Designing a minibinder for a bacterial cupin protein

The starting design is a helical minibinder of 65 residues that lies across strands and neighbouring loops of its target, a bacterial cupin type-2 domain-containing protein.

Target sequence: MRRAALIASVLFSMPLGARAADGGSAPFAIAHASSQPPVPGGTQRFAGQVRIDPLFQPKAPSRLSGGLVTFEPGARTAWHNHPLGQTLIVSSGRGWIQAWGDERQEIAAGDVVSIPAGVKHWHGATSTSGMTHIAPQEALDSKNVNWREQVTDEQYRKP

Starting design: SLRVDPRFPPALERLLADPDIPISLAAGVAEIALVVFRRPEYRRRFPELTRRAREALRRYRRARS

Computed backbone of the complex, before any changes:
Amino acid sequence: MRRAALIASVLFSMPLGARAADGGSAPFAIAHASSQPPVPGGTQRFAGQVRIDPLFQPKAPSRLSGGLVTFEPGARTAWHNHPLGQTLIVSSGRGWIQAWGDERQEIAAGDVVSIPAGVKHWHGATSTSGMTHIAPQEALDSKNVNWREQVTDEQYRKP
Amino acid sequence: SLRVDPRFPPALERLLADPDIPISLAAGVAEIALVVFRRPEYRRRFPELTRRAREALRRYRRARS
């Protein structure tokens, strides 16, 4: 049985001659944190425990979405790239990032990380500290990411 | 509602103040900032962040209308 999320059609009687509700004439889209459950990252794209907290979804004409991604110590993404690049903003904790062929680098709360288009990389928490970052996205979902192989424990630990 | 490191809001403010930031990135950052810092105590603590985020969203909406 399919659960229908019935969007109650709204109608309204005209508040007559009424002056517009001031200050807030534009309708707002609000995604309350309590109404959007966290999503596990899963084992296809991550190793270790990762939680995704969605913060907003696209609403035309905007194509943007965004969320918080939380990595427990030891957790990380698979190797991957973003055809259009990605910007990460670390909101708490300490993490690691590594481009293929380069040395691992530490990132921390307050850092802005610009990842160029097409660069194969991974990121995650350090072995001793969790890490949370935001990643605003312009298009929905997996079409903006090319996922590759998992980051092995040996690769993760090596500077 | 989320716990935030005190270094995070200034990073967002710095990003939104960059005149060269791509408009869609600025809008995405702005939407996140407005959700994360929606409670009044955060808005009072970081009033410039809220102002810049609202401006970035207004610019984005105008560019897409």

On the binder's first helix, Phe8, Leu12 and Leu15 gather around target Ile89. The second helix sets Glu31 against target Phe56, and Ile32 against a patch that includes target Phe56, Ile134 and Pro136. The fourth helix reaches the target loop running from Pro61 to Leu64. All structures and outcomes are computed rather than measured, with each effect judged by comparing predicted interfaces.

What happens on changing binder arginine 64 to leucine? Arg64, in the fourth helix, rests on target Pro61, near the like charge of target Arg63.

Result: The candidate ranks higher and becomes the working design. The leucine keeps the Pro61 contact and adds target Ser62, and removing the positive charge probably relieves repulsion.

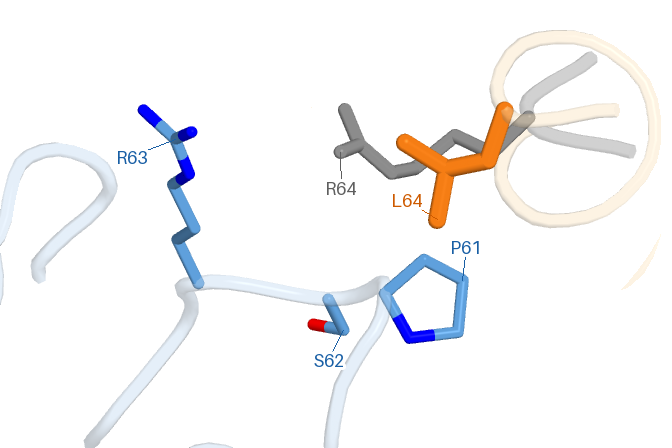
Arginine 64 (gray) to leucine (orange), with target Pro61, Ser62 and Arg63 in blue. These views use one predicted model apiece and draw its polar contacts as dashes; some don't hold up in repeat predictions, and the text doesn't count them.

What comes of changing binder alanine 27 to valine? Ala27, in the second helix, just grazes target Leu64.

Result: Predicted binding is far worse. Valine presses on target Leu64, but the binder shifts and its fourth helix loses contacts with target Ser62 and Leu64. The added bulk may lever it away from this loop.

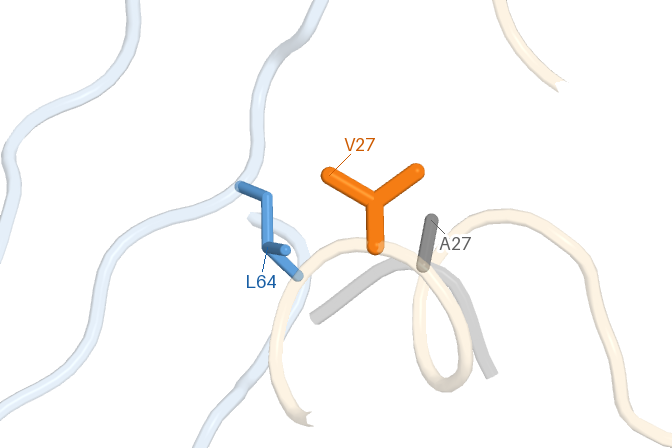
Alanine 27 to valine, beside target Leu64.

How does changing binder valine 29 to leucine fare? This second-helix residue lightly touches target Ile89 and Pro136.

Result: The candidate ranks far lower and has no reliable placement on the target. Leucine may be too long, though no contacts are available to confirm this.

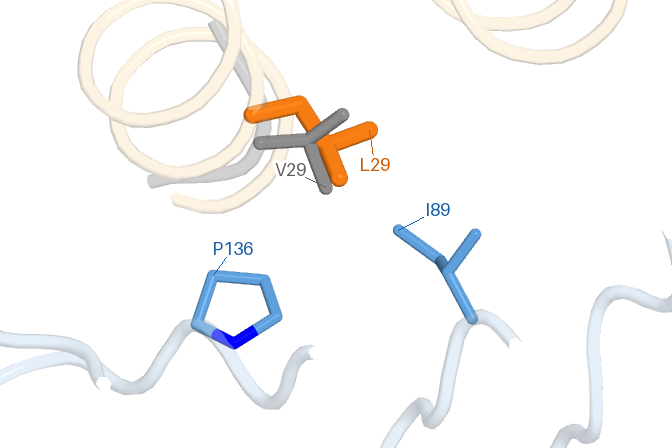
Valine 29 to leucine, with target Ile89 and Pro136.

What about binder phenylalanine 8 to valine? The ring extends from the first helix onto target Ile89, Ser91 and Ile134.

Result: This candidate is predicted to bind better, so Val8 joins Leu64 in the working design. The binder shifts, with Val8 meeting target Ile89, Gly110 and Val112. Binder Ala11 and Leu12 also reach Val112, and binder Asp5 moves from target Ala109 to Gly110. A smaller hydrophobic side chain seems to let the helix settle onto this patch.

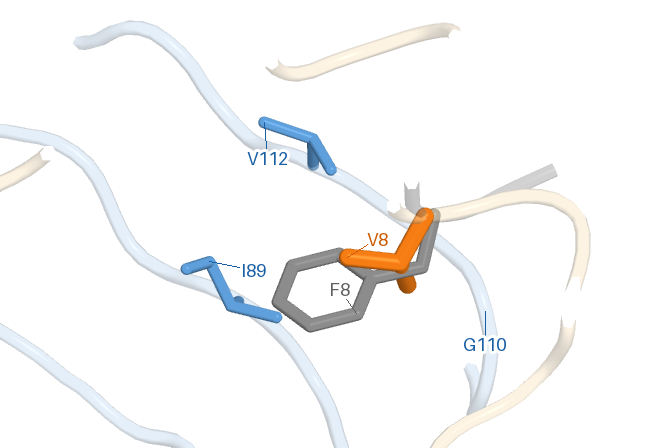
Phenylalanine 8 to valine, with target Ile89, Gly110 and Val112.

What follows from changing binder valine 36 to glutamate? Val36, in the second helix, brushes target Leu55 and Ile134.

Result: It ranks far below the working design. Glutamate lies against Leu55, the binder moves, and its Val8 trades target Ile89 and Gly110 for Ser91. A charge probably suits this hydrophobic spot poorly.

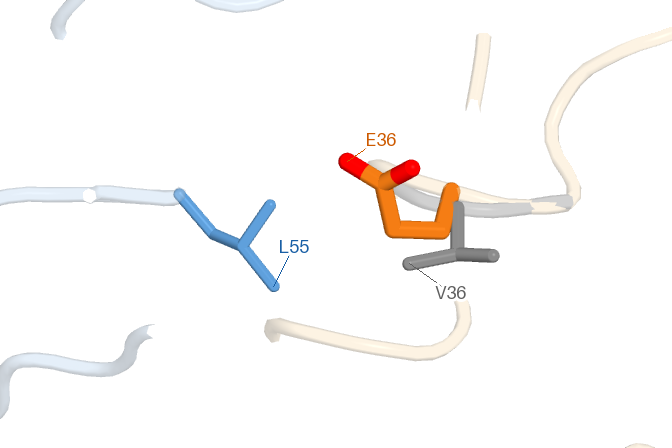
Valine 36 to glutamate, beside target Leu55.

What is the effect of changing binder isoleucine 32 to valine? Ile32 now sits against target Phe56, Ile134, Ala135 and Pro136.

Result: The candidate ranks lower. Valine keeps most of these partners, losing Ala135 and gaining target Ile89. With one carbon fewer, it probably fills the patch less completely.

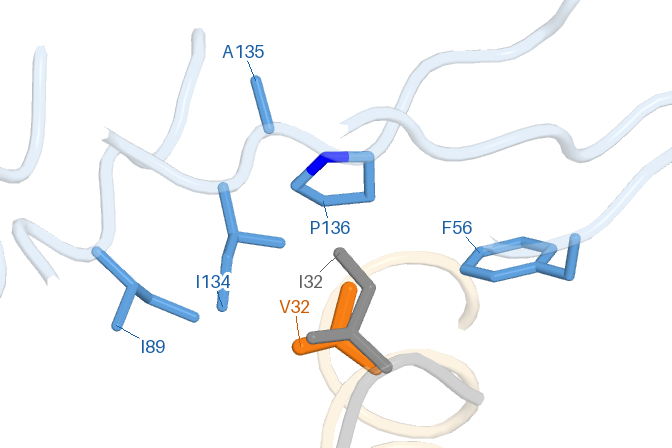
Isoleucine 32 to valine, among target Phe56, Ile89, Ile134, Ala135 and Pro136.

How does the design respond to changing binder glutamate 31 to asparagine? Glu31 lies against target Phe56.

Result: Binding is predicted to be far worse, with no dependable bound arrangement. The shorter side chain may fail to reach the ring, or the lost charge may matter.

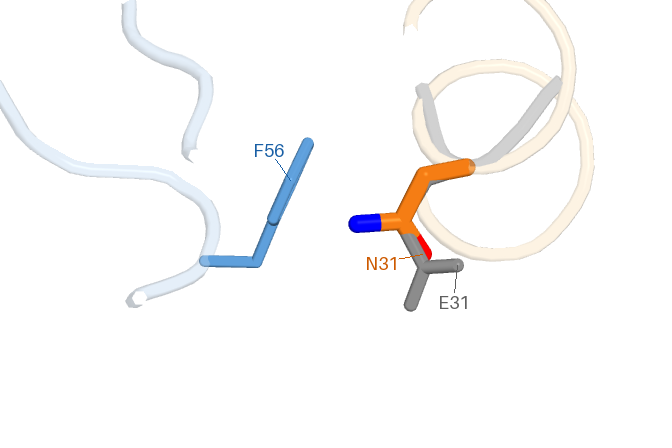
Glutamate 31 to asparagine, beside target Phe56.

What happens with binder leucine 25 to aspartate? Leu25, in the second helix, covers target Gly85 and Gln86.

Result: The ranking falls sharply. Aspartate only skims target Leu84 and Gly85, although binder Ile32 gains target Ile89. A short, charged group probably cannot replace leucine's nonpolar packing.

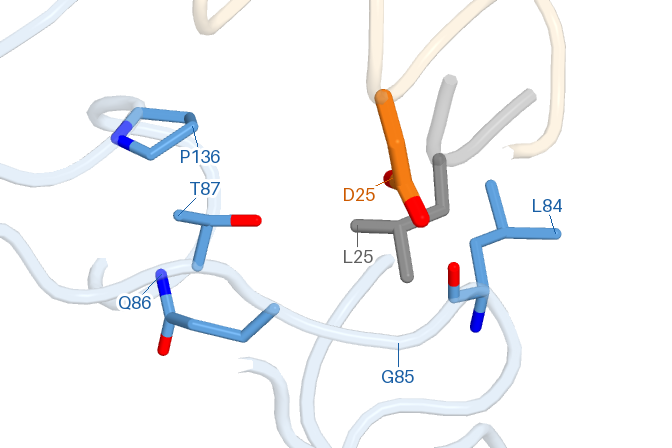
Leucine 25 to aspartate, near target Leu84, Gly85 and Gln86.

What does changing binder tyrosine 60 to arginine do? Tyr60, in the fourth helix, leans on target Ser62 and Leu64.

Result: The candidate ranks far lower, and its position on the target is uncertain. Losing the ring's broad surface may be responsible, as may adding positive charge near target Arg63.

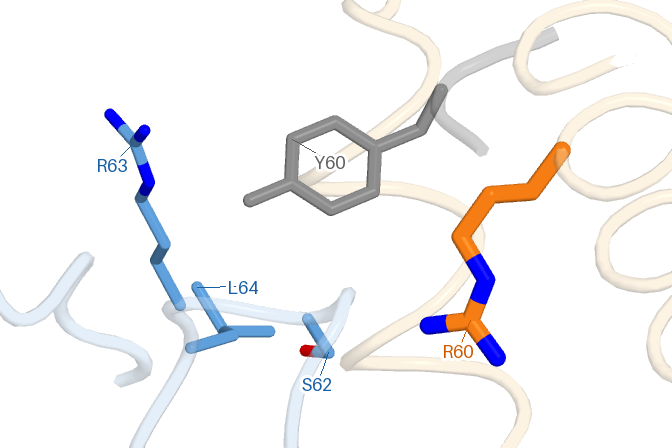
Tyrosine 60 to arginine, with target Ser62, Arg63 and Leu64.

What about binder glycine 28 to methionine? Gly28, in the second helix, makes faint contact with target Phe56, Leu64 and Pro136.

Result: Much worse binding is predicted. Methionine meets target Leu64 and Pro136, but binder Leu12 loses target Val112 and binder Ile32 loses target Ala135. A side chain here may keep the helix from seating closely.

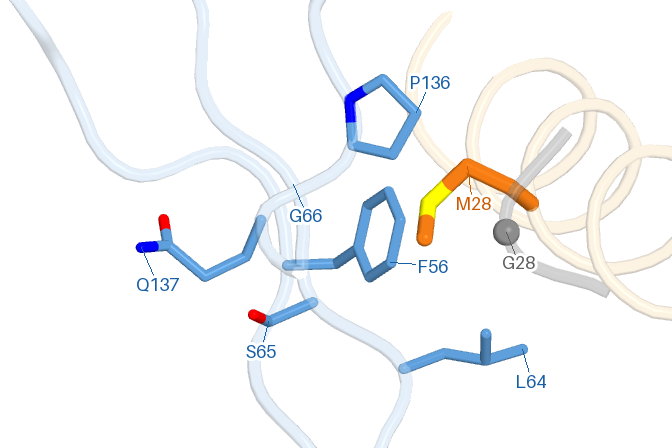
Glycine 28 to methionine, near target Phe56, Leu64 and Pro136.

How does changing binder leucine 2 to lysine turn out? Leu2, in the opening loop, rests against target Leu68.

Result: This replacement ranks far lower. Lysine leaves Leu68 and only grazes target Ser34, while binder Arg7 picks up target Gly110. The loop appears to lose a hydrophobic anchor.

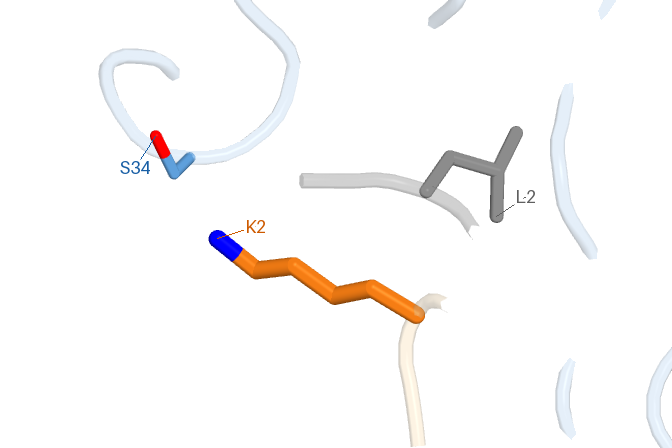
Leucine 2 to lysine, with target Ser34.

What comes of changing binder valine 36 to leucine? The valine is only just in reach of target Leu55 and Ile134.

Result: The candidate is predicted to bind far worse. Leucine touches both more fully, and binder Asp5 gains a backbone hydrogen bond with target Ser91. However, binder Val8 loses target Gly110 and binder Leu12 loses target Val112. As with glutamate, a longer side chain here seems to disturb the first helix's fit.

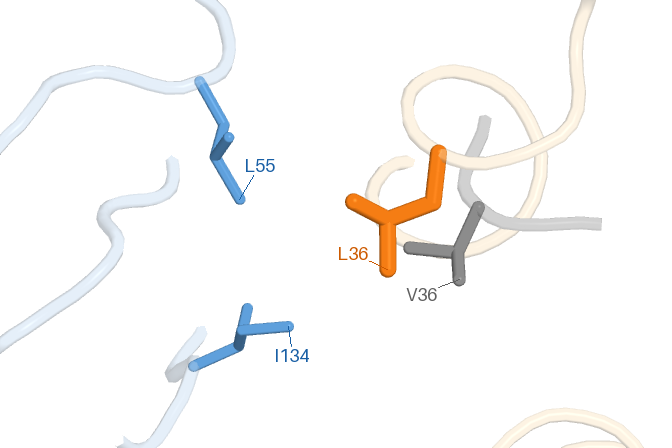
Valine 36 to leucine, with target Leu55 and Ile134.

What is the effect of changing binder leucine 25 to serine? The leucine lies over target Gly85 and Gln86.

Result: It ranks much lower. Serine forms a hydrogen bond to the backbone of target Leu84, but binder Leu15 loses target Thr87 and binder Ile32 exchanges target Ala135 for Ile89. The bond apparently does not repay the lost packing.

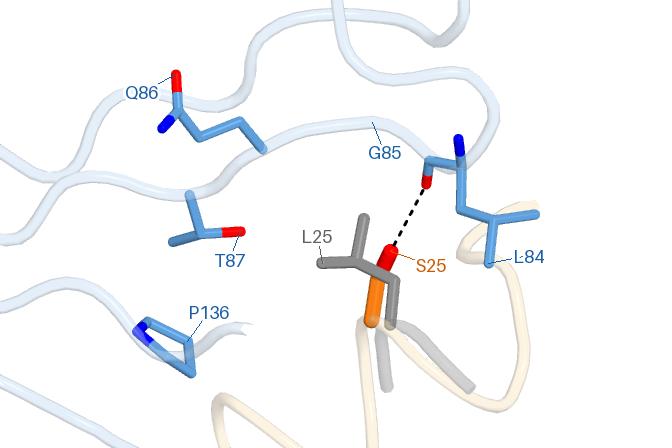
Leucine 25 to serine, near target Leu84, Gly85, Gln86 and Thr87.

What happens on changing binder glycine 28 to alanine? The glycine skims target Phe56, Leu64 and Pro136.

Result: Predicted binding is far worse. The methyl group meets target Leu64 and Pro136, the binder shifts, and its Val8 comes off target Ile89 and Gly110. Taken with methionine, this suggests there is little room for any side chain.

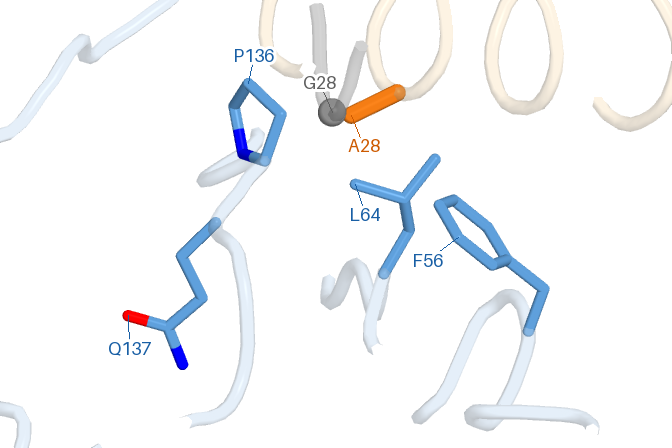
Glycine 28 to alanine, with target Phe56, Leu64, Pro136 and Gln137.

How does changing binder alanine 27 to threonine fare? In the working design, Ala27 now sits directly against target Leu64.

Result: The candidate ranks far lower, with no trustworthy placement. Threonine branches near the backbone, as valine does, and may crowd the loop similarly.

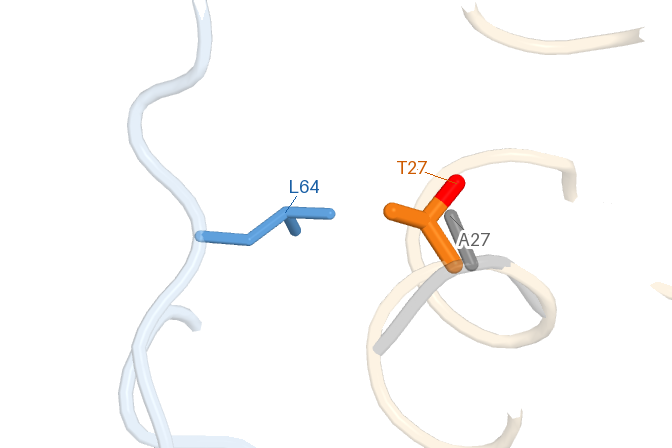
Alanine 27 to threonine, beside target Leu64.

What follows from changing binder aspartate 5 to arginine? Asp5, in the loop before the first helix, contacts target Gly110.

Result: Binding is expected to be much worse, and no convincing complex emerges. Length and charge change together, and the contacts do not reveal which matters.

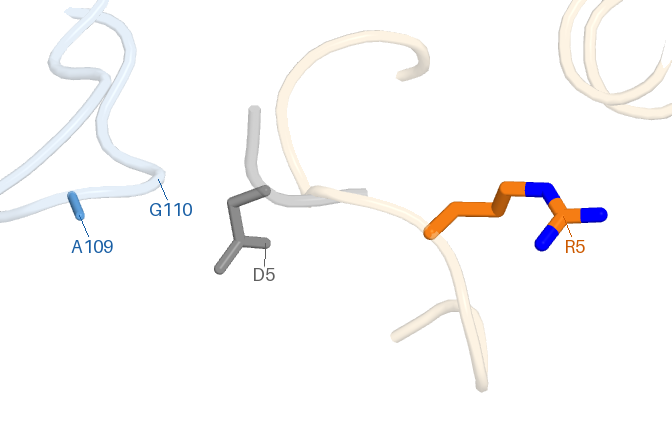
Aspartate 5 to arginine, with target Ala109 and Gly110.

What does changing binder alanine 27 to tryptophan do? The alanine's methyl group rests on target Leu64.

Result: The candidate falls far below the working design and cannot be positioned with confidence. As valine and threonine also suggest, space here is probably tight.

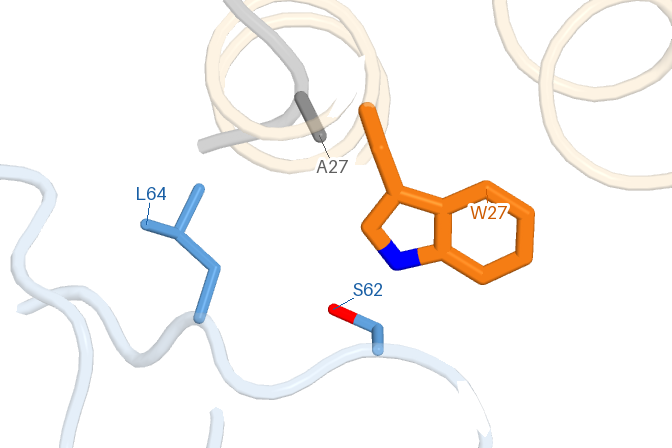
Alanine 27 to tryptophan, with target Ser62 and Leu64.

What about binder leucine 25 to asparagine? The leucine's partners are target Gly85 and Gln86.

Result: This candidate ranks far lower. Asparagine makes only glancing contact with target Leu84, Gly85 and Thr87, while binder Ile32 gains target Ile89. Since neutral asparagine and serine share aspartate's outcome, lost hydrophobic bulk is a likelier cause than charge alone.

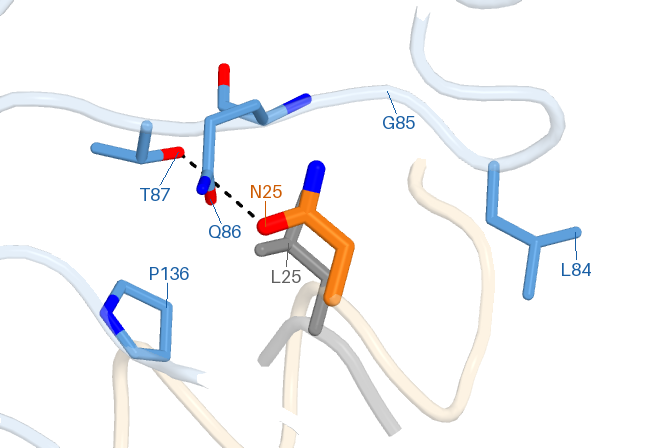
Leucine 25 to asparagine, near target Leu84, Gly85, Gln86 and Thr87.

The best design overall carries two replacements, arginine 64 to leucine and phenylalanine 8 to valine. It ranks far higher than the starting design, and its interface is predicted with confidence.

Final design: SLRVDPRVPPALERLLADPDIPISLAAGVAEIALVVFRRPEYRRRFPELTRRAREALRRYRRALS

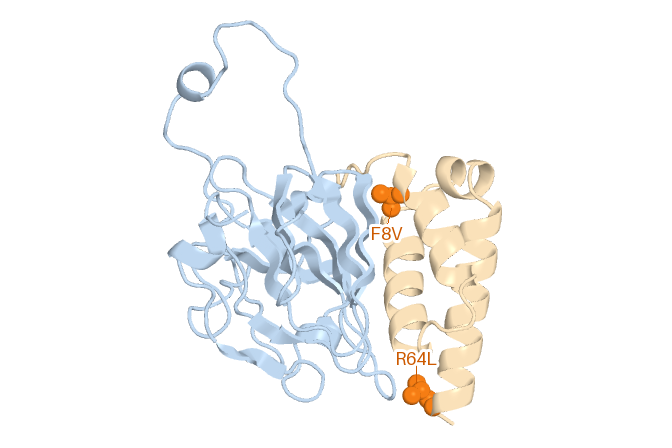
The final complex, with the target pale blue, the binder pale orange and the changed side chains, Val8 and Leu64, as orange spheres.

For this target, the predictions favor a largely hydrophobic binder face with closely matched side chain sizes. On the first helix, a compact Val8 works with Ala11 and Leu12 to cover target Ile89 and Val112. On the second, Ile32 is preferred to valine against target Phe56, Ile134 and Pro136, and Glu31 to asparagine beside Phe56. Binder positions 2 and 25 favor leucine over the polar or charged residues tried. At the target loop from Pro61 to Leu64, the predictions favor an aromatic tyrosine at binder position 60 and an uncharged leucine at 64.

The predictions disfavor arginine near target Arg63 and in place of binder Asp5. They also disfavor added bulk at binder Ala27, Gly28, Val29 and Val36, where every larger residue tried ranks far lower. A light contact at these positions need not mean spare room, because packing gained there can come at the cost of contacts elsewhere in the interface.